The target is a DUF4177 domain-containing protein from Bacillota.

Target sequence: MYKTIVVKYSPKAKEMAARIEDVANQMEQEGFELVSCSITPSSKGILVFRQIKTPQPTEVCEHEKG

Starting nanobody (VHH), numbered sequentially along the chain: DVQLVESGGGLVQAGGSLRVSCAASGRSVSTINMGWFRQAPGKEREFVAAIVSRNGRTYYADSVKGRFTISRDSAKNTVYLQMNSLKPEDTAVYYCAALIIVELGDGSIEPNPLYWGQGTQVTVSS

Modelled complex:
């Protein structure tokens, strides 16, 4: 599953980068990874995310033992 | 796997007050941004208020500033919207949302809803 988030332009490059990083980190907490970041002609950032396949609880492997 | 359940909607007279609540499960409200949106009949869903999880800052749509207050109670894992001085124009279904938020530095935000509640109806009569 893919999801997109639009980030408004910032005239300061450090601020734009911080916005992108912040969005990426927030999305990572929700199980999505950043796939691409593109800049539109209106200088907005389009971030494309892909849902990492939901970790099913690993089937119970018995390990162990040992 | 955040679940959001709104409650507290109802009928209220203009000038009155009402508090709607959003009970969250699956995630603590202190670890994900939360917000409220509303949709009046025939209109698009619009942003109302948000609280940013990492710094506790709150943001409001201009149409509700000074009248509405968003808050959260981590012990009850619940977000509230206190609505005072209600107007007929505030009539809408109010939706709770978990958000990805971009703070823009000019006192505004770009809210990006990720999960929605089912909504609660608020009706303000004149």

All structures and binding effects described here were predicted by computation, and none was measured.

Trial 1 made the CDR3 substitution I100L, and by the model the variant was less likely to bind than its parent, the best design so far. Ile100 had nestled between the target's strand residue Ile5 and helix residues Val23, Gln26 and Met27. With leucine, the nanobody could not be placed reliably. The two side chains are equally large and hydrophobic but branch at different carbons, so this site probably selects for shape.

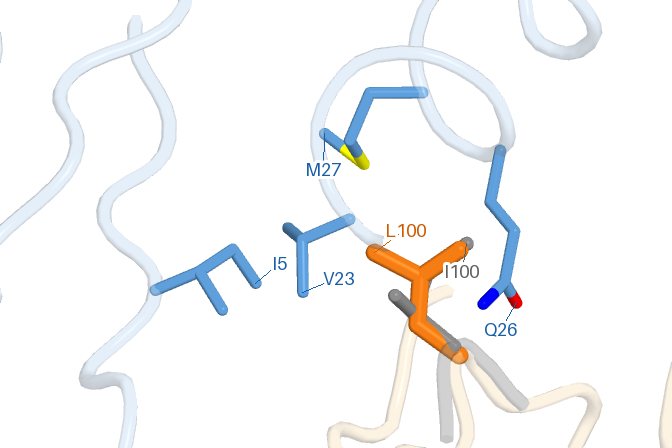
I100L beside target Ile5, Val23, Gln26 and Met27, with the old side chain gray, the new one orange and target residues blue. Throughout, dashed lines are the polar contacts of just the one model drawn; the description keeps to bonds found in a majority of the models.

Trial 2 paired N33L in CDR1 with E110T in CDR3 and lowered the predicted likelihood of binding. Asn33 had hydrogen-bonded to the target's Gln26, while Glu110 had lain along its Val7 and Lys8 and bonded to the Lys8 backbone. The variant had no dependable pose. Leucine's side chain cannot hydrogen-bond and threonine has less reach than glutamate, so either could have been responsible.

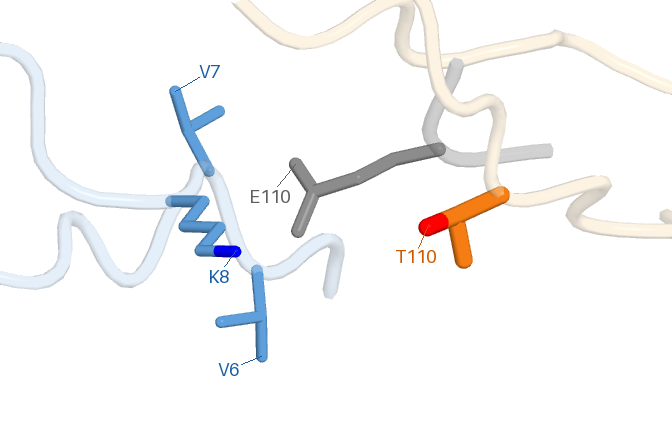
E110T beside target Val6, Val7 and Lys8.

With I32V in CDR1 and L114N in CDR3, trial 3 came out less likely to bind in the model. Ile32 had only grazed the target's Glu30, whereas Leu114 had rested against its Lys3 and Glu30. The new complex was too uncertain to read. Leucine can cover the aliphatic stems of charged residues, which a polar asparagine may do poorly, though this was not tested separately.

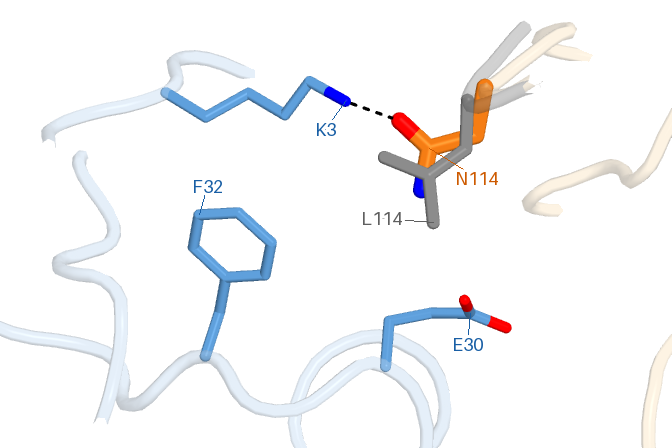
L114N beside target Lys3, Glu30 and Phe32.

The model also rated trial 4, L104D and L114Q in CDR3, less likely to bind. Leu104 had leaned on the target's Lys8 and bonded through its own backbone to Arg19, and Leu114 had covered Lys3 and Glu30. No clear binding arrangement emerged. Both substitutions removed hydrophobic surface, and any attraction between aspartate and the basic target residues apparently failed to compensate.

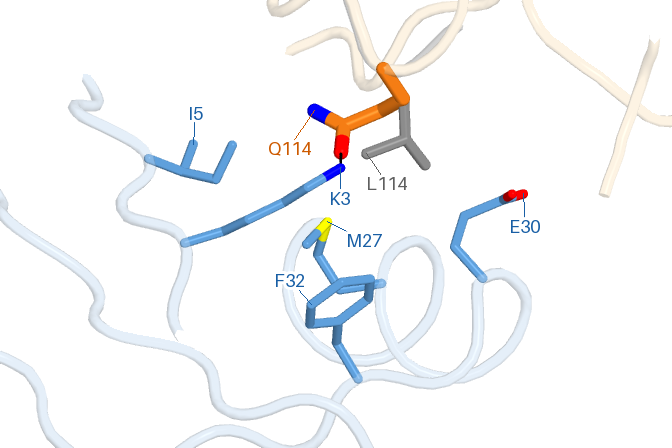
L114Q beside target Lys3, Ile5, Met27, Glu30 and Phe32.

Trial 5 combined I32R and E110Q, making a design more likely to bind, by the model. Where Ile32 had just brushed the target's Glu30, Arg32 formed a salt bridge with it. Gln110 gave up the glutamate's packing against target Val7 and Lys8 but hydrogen-bonded to the backbone of both Val6 and Lys8. An amide can donate as well as accept hydrogen bonds, which suits an exposed strand edge. Either substitution may have driven the gain, and both were carried forward.

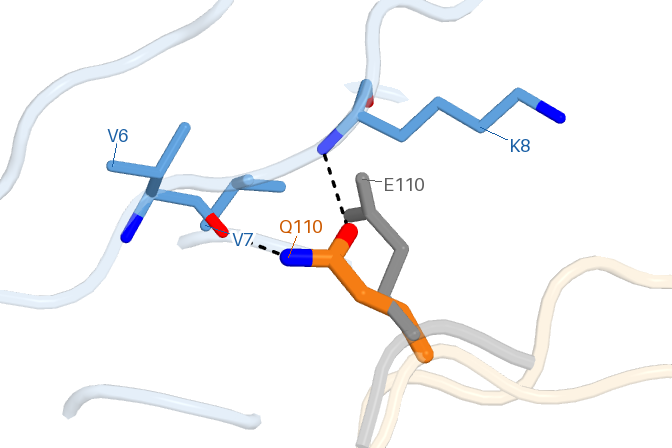
E110Q beside target Val6, Val7 and Lys8.

Against this new parent, R32L with the CDR3 substitution L99T made predicted binding much less likely in trial 6. Arg32 had supplied a salt bridge to the target's Glu30, and Leu99 had only skimmed Gln26. The model found no convincing pose. Loss of the charge pair is the simpler explanation, although Thr99 could also have altered the loop.

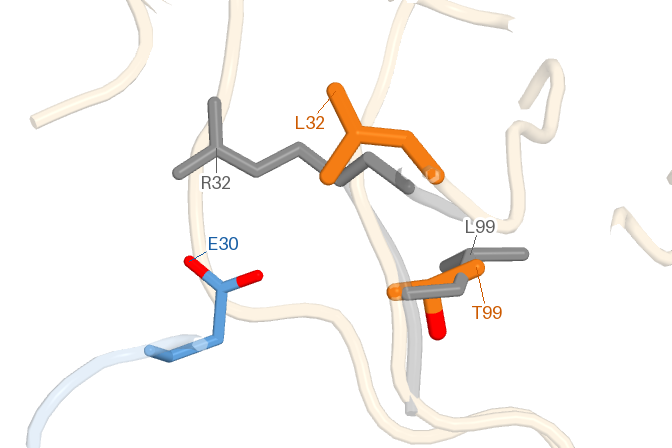
R32L and L99T, with target Glu30.

Trial 7 introduced L99E and Y115L, both in CDR3, and was predicted to be less likely to bind. Glu99 remained in marginal contact with the target's Gln26, as leucine had been. Tyr115 had lightly touched target Glu30 and Phe32, while Leu115 made no consistent contact. Such small differences do not clearly explain the decline.

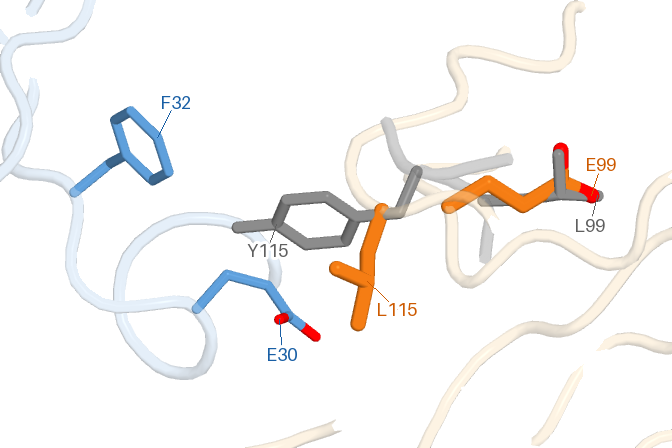
L99E and Y115L, with target Glu30 and Phe32.

In trial 8, T31I in CDR1 and L114G left the nanobody far less likely to bind, by the model. Thr31 had been at the fringe of the target's Gln29, but Leu114 in this parent sat against Lys3, Met27 and Glu30. The variant's placement was unreliable. Glycine removes that side-chain packing and loosens the backbone, making it the likelier, though unproven, cause.

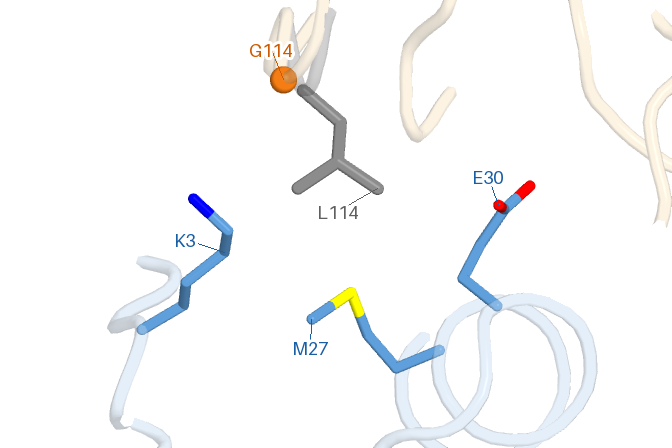
L114G, with the variant laid onto the earlier design's pose beside target Lys3, Met27 and Glu30.

Trial 9 brought I100L together with Q110Y, and the predicted likelihood of binding fell steeply. Ile100 had occupied the patch of target Ile5, Val23, Gln26 and Met27, and Gln110 had bonded to the backbone of Val6 and Lys8. No trustworthy complex remained. I100L had already been unfavorable alone, so the added cost of exchanging an amide for a bulky ring is unclear.

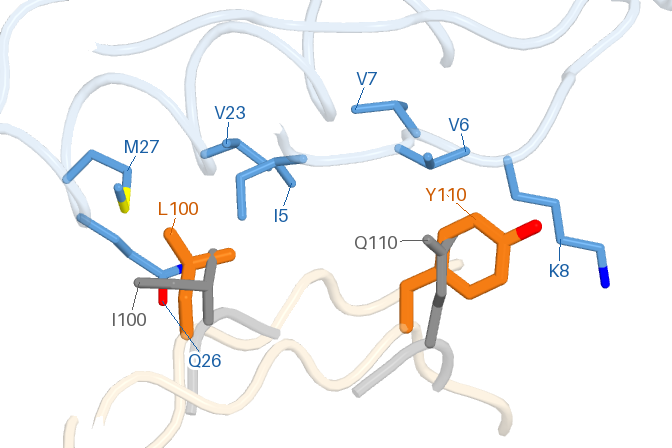
I100L and Q110Y, with target Ile5, Val6, Val7, Lys8, Val23, Gln26 and Met27.

E103I and L104R, neighbors in CDR3, made trial 10 much less likely to bind according to the model. Glu103 had only glanced off the target's Arg19, while Leu104 had packed against Lys8 and made a backbone hydrogen bond to Arg19. The pose became uncertain. Removing a negative charge and adding a positive one beside these basic residues may have caused repulsion.

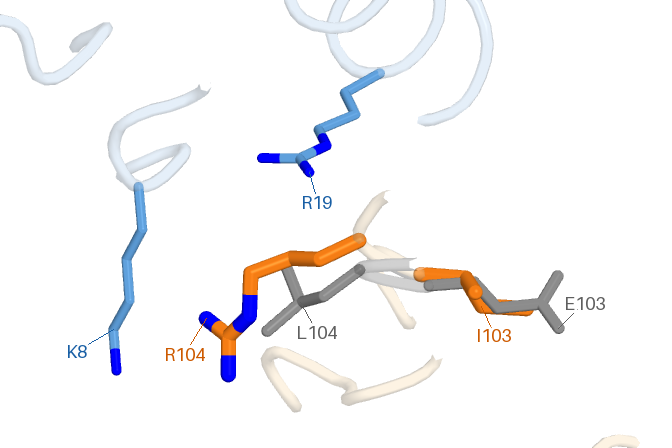
E103I and L104R, with target Lys8 and Arg19.

Trial 11 changed CDR1 with R32L and N33D, and modelled binding became far less likely. The parent had used Arg32 for a salt bridge to the target's Glu30 and Asn33 for a hydrogen bond to Gln26. The variant had no well-defined position on the target. Together the substitutions made the loop more negative, probably a poor match for a helix bearing Asp22 and Glu30.

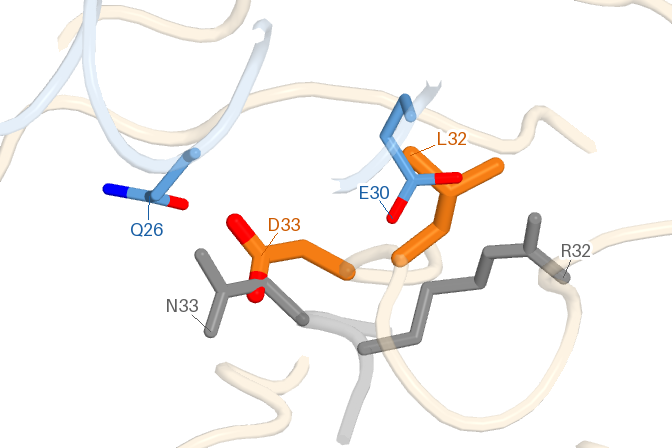
R32L and N33D, with target Gln26 and Glu30.

After T31L alone in trial 12, the design was about as likely to bind as the parent, by the model. Leu31, like threonine, made only a glancing contact with the target's Gln29. The salt bridge from nanobody Arg27 to target Glu30 disappeared without an evident net cost. Position 31 seemed to have some latitude, but the substitution was not kept.

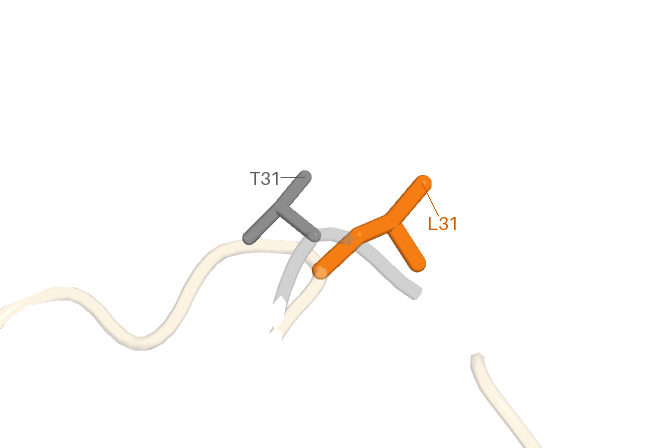
T31L, with no target residue close enough to be drawn.

The single substitution N33Y in trial 13 was predicted to make binding less likely. Asparagine's hydrogen bond to the target's Gln26 gave way to a faint touch from tyrosine. Nanobody Arg32 also lost its salt bridge to Glu30, and Leu114 came away from Lys3. The larger ring probably disturbed how the neighboring loops sat on the target.

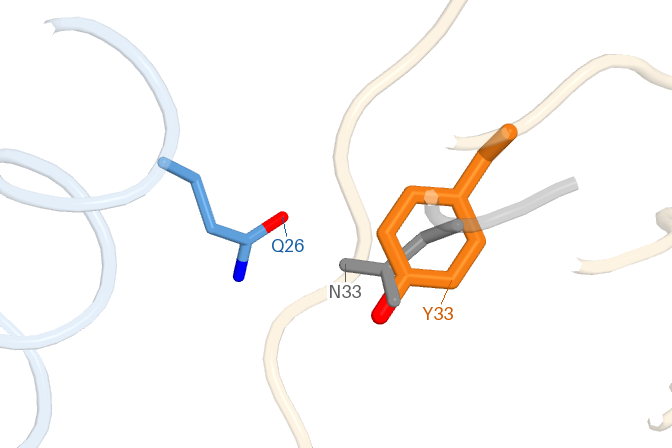
N33Y beside target Gln26.

Trial 14 made only E103F, and the model judged it more likely to bind. Glu103 had grazed the target's Arg19, and Phe103 touched Arg19, Asp22 and Gln26, all lightly. Firmer contacts appeared elsewhere, with nanobody Val102 against target Val7 and Gln110 against Lys8. The benefit may have come from a better-seated CDR3 or from removing a negative charge near Asp22. This design became the parent.

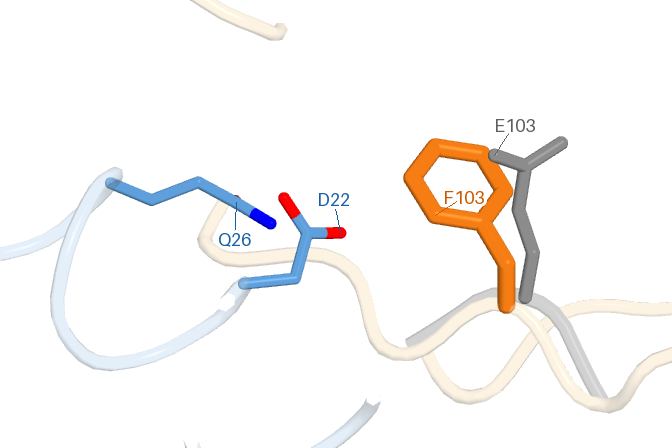
E103F beside target Asp22 and Gln26.

R27Y in CDR1 and L104Y followed in trial 15, raising the predicted likelihood of binding. Arg27 had packed against the target's Gln29, bonded to its backbone and formed a salt bridge with Glu30, whereas Tyr27 lay against Glu30 and hydrogen-bonded to it. Tyr104 replaced leucine's backbone bond to target Arg19 with a bond to the Lys8 backbone, and rested against both residues. Tyrosine suits such surfaces because its ring can cover long side chains while its hydroxyl finds a polar partner.

Elsewhere, nanobody Thr31 gained a backbone hydrogen bond to Gln29, Arg32 settled against Gln29, and Leu114 reached the target's Phe32. Ile100 lost its packing with Val23, and Gln110 lost both its packing and its bond with Lys8. Both tyrosines were carried forward, their separate contributions unknown.

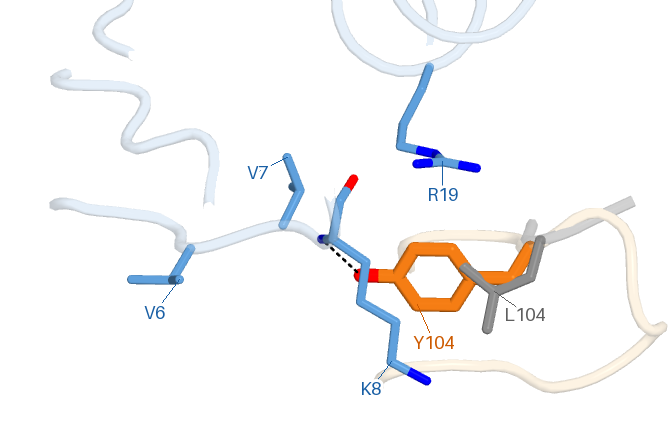
L104Y beside target Val6, Val7, Lys8 and Arg19.

Trial 16, with R54F in CDR2 and V102S in CDR3, was far less likely to bind than this parent, by the model. Arg54 had formed a salt bridge with the target's Asp22, but Phe54 found no lasting partner. Val102 had fitted against target Val7 and Arg19, while Ser102 merely skimmed Val7 and Val23. Nanobody Asn112 gained packing against Ile5, and Arg32 drew away from Gln29. The lost charge pair and the lost hydrophobic contact could both have mattered.

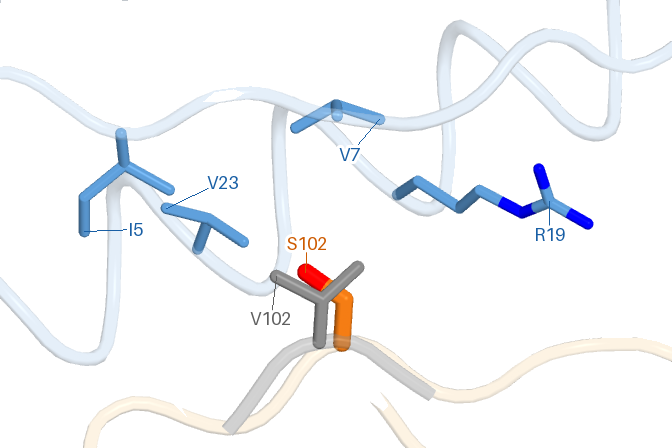
V102S beside target Ile5, Val7, Arg19 and Val23.

Predicted binding was also much less likely in trial 17, which joined R54H to L114K. Arg54 had paired with the target's Asp22, and Leu114 had lain against Lys3, Glu30 and Phe32. The model could not settle on a pose. Histidine is shorter than arginine and mostly neutral, while lysine brought a positive charge near target Lys3, so either was a plausible liability.

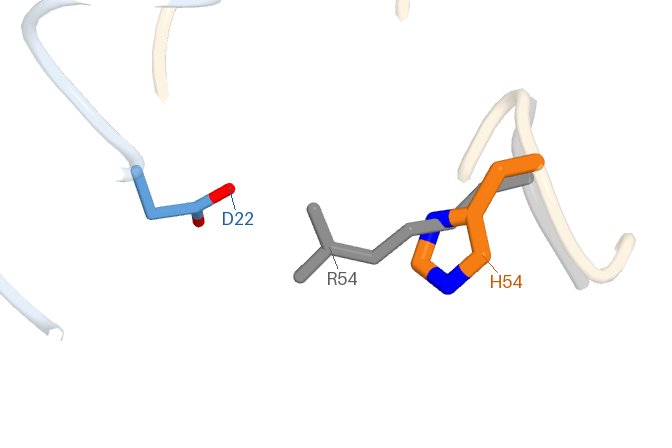
R54H, with the variant laid onto the earlier design's pose beside target Asp22.

Trial 18 applied Y27F and N33Q, giving a design the model considered less likely to bind. Lacking the hydroxyl, Phe27 kept neither tyrosine's hydrogen bond nor its packing with the target's Glu30. Gln33, one methylene longer than asparagine, only brushed Gln26 and no longer bonded to it. The salt bridge from nanobody Arg54 to Asp22 was lost too. These polar contacts appear to depend on exact length and chemistry.

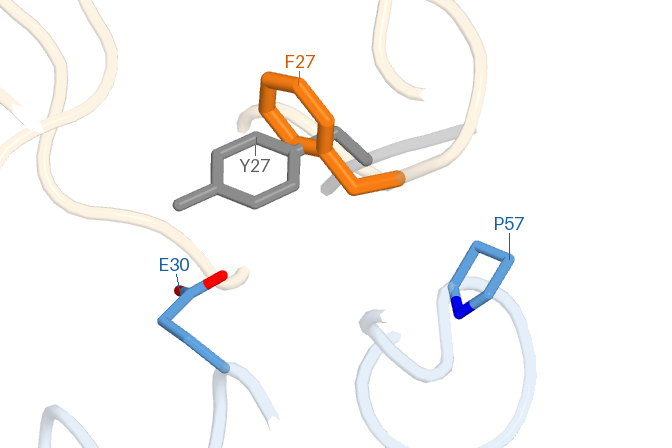
Y27F, with target Glu30 and Pro57.

In trial 19, Y104L and Q110E restored two starting residues and made binding far less likely in the model. Leu104 kept contact with the target's Lys8 and regained its backbone bond to Arg19, but lost tyrosine's packing with Arg19 and bond to the Lys8 backbone. Glu110 traded glutamine's bond to the Val6 backbone for packing and a salt bridge with Lys8. Nanobody Tyr27 also picked up contact with target Pro55. Since the new contacts did not compensate, the hydrogen bonds to the strand backbone may have been the more valuable ones.

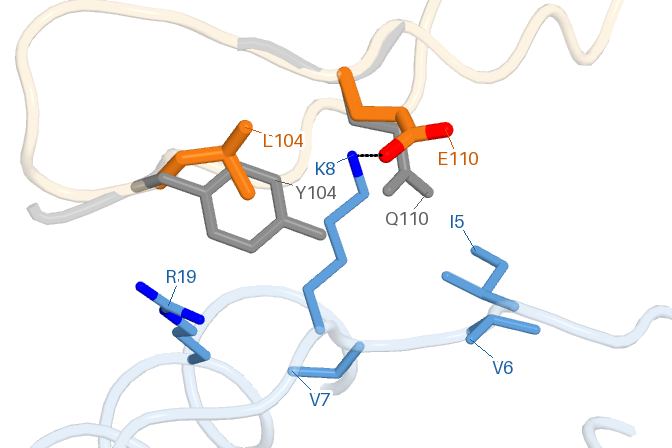
Y104L and Q110E, with target Ile5, Val6, Val7, Lys8 and Arg19.

The best design overall came from trial 15 and carried R27Y, I32R, E103F, L104Y and E110Q. By the model, it was far more likely to bind than the starting nanobody, and its interface was predicted with confidence.

Final sequence: DVQLVESGGGLVQAGGSLRVSCAASGYSVSTRNMGWFRQAPGKEREFVAAIVSRNGRTYYADSVKGRFTISRDSAKNTVYLQMNSLKPEDTAVYYCAALIIVFYGDGSIQPNPLYWGQGTQVTVSS

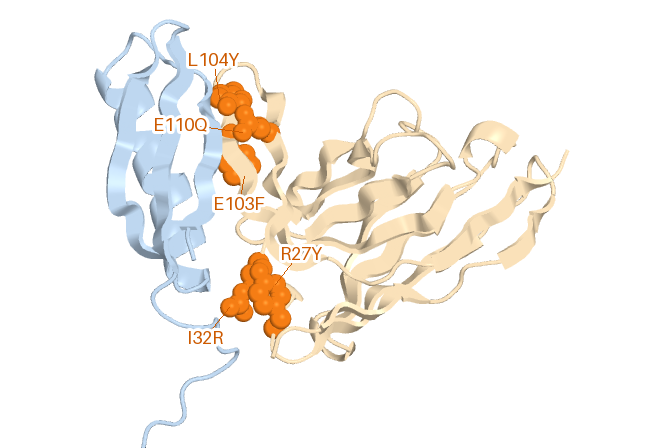
The whole final complex, with the target pale blue, the nanobody pale orange and the side chains that differ from the start as orange spheres.

The predictions favored a nanobody spanning the target's helix and the adjacent strand. Between them, CDR3 supplied hydrophobic side chains: Ile100 against target Ile5, Gln26 and Met27, Val102 against Val7 and Arg19, and Leu114 against Lys3, Glu30 and Phe32. Along the strand, the model preferred neutral hydrogen-bonding residues, with Tyr104 reaching the Lys8 backbone and Gln110 the Val6 backbone. Phe103 was favored over glutamate despite little direct contact.

On the helix, the favored design met target Asp22 with Arg54, and Glu30 with Arg32 and Tyr27. It engaged Gln26 through the short amide of Asn33 and the backbone of Ile101, and Gln29 through Arg32 and the Thr31 backbone.

The predictions argued most directly against leucine at nanobody position 100 and tyrosine at 33, each tested alone. Evidence from paired substitutions was less specific, but it disfavored other replacements for Asn33, charged residues at 104, serine at 102, polar residues or glycine at 114, and giving up Tyr27, Gln110 or the arginines at 32 and 54.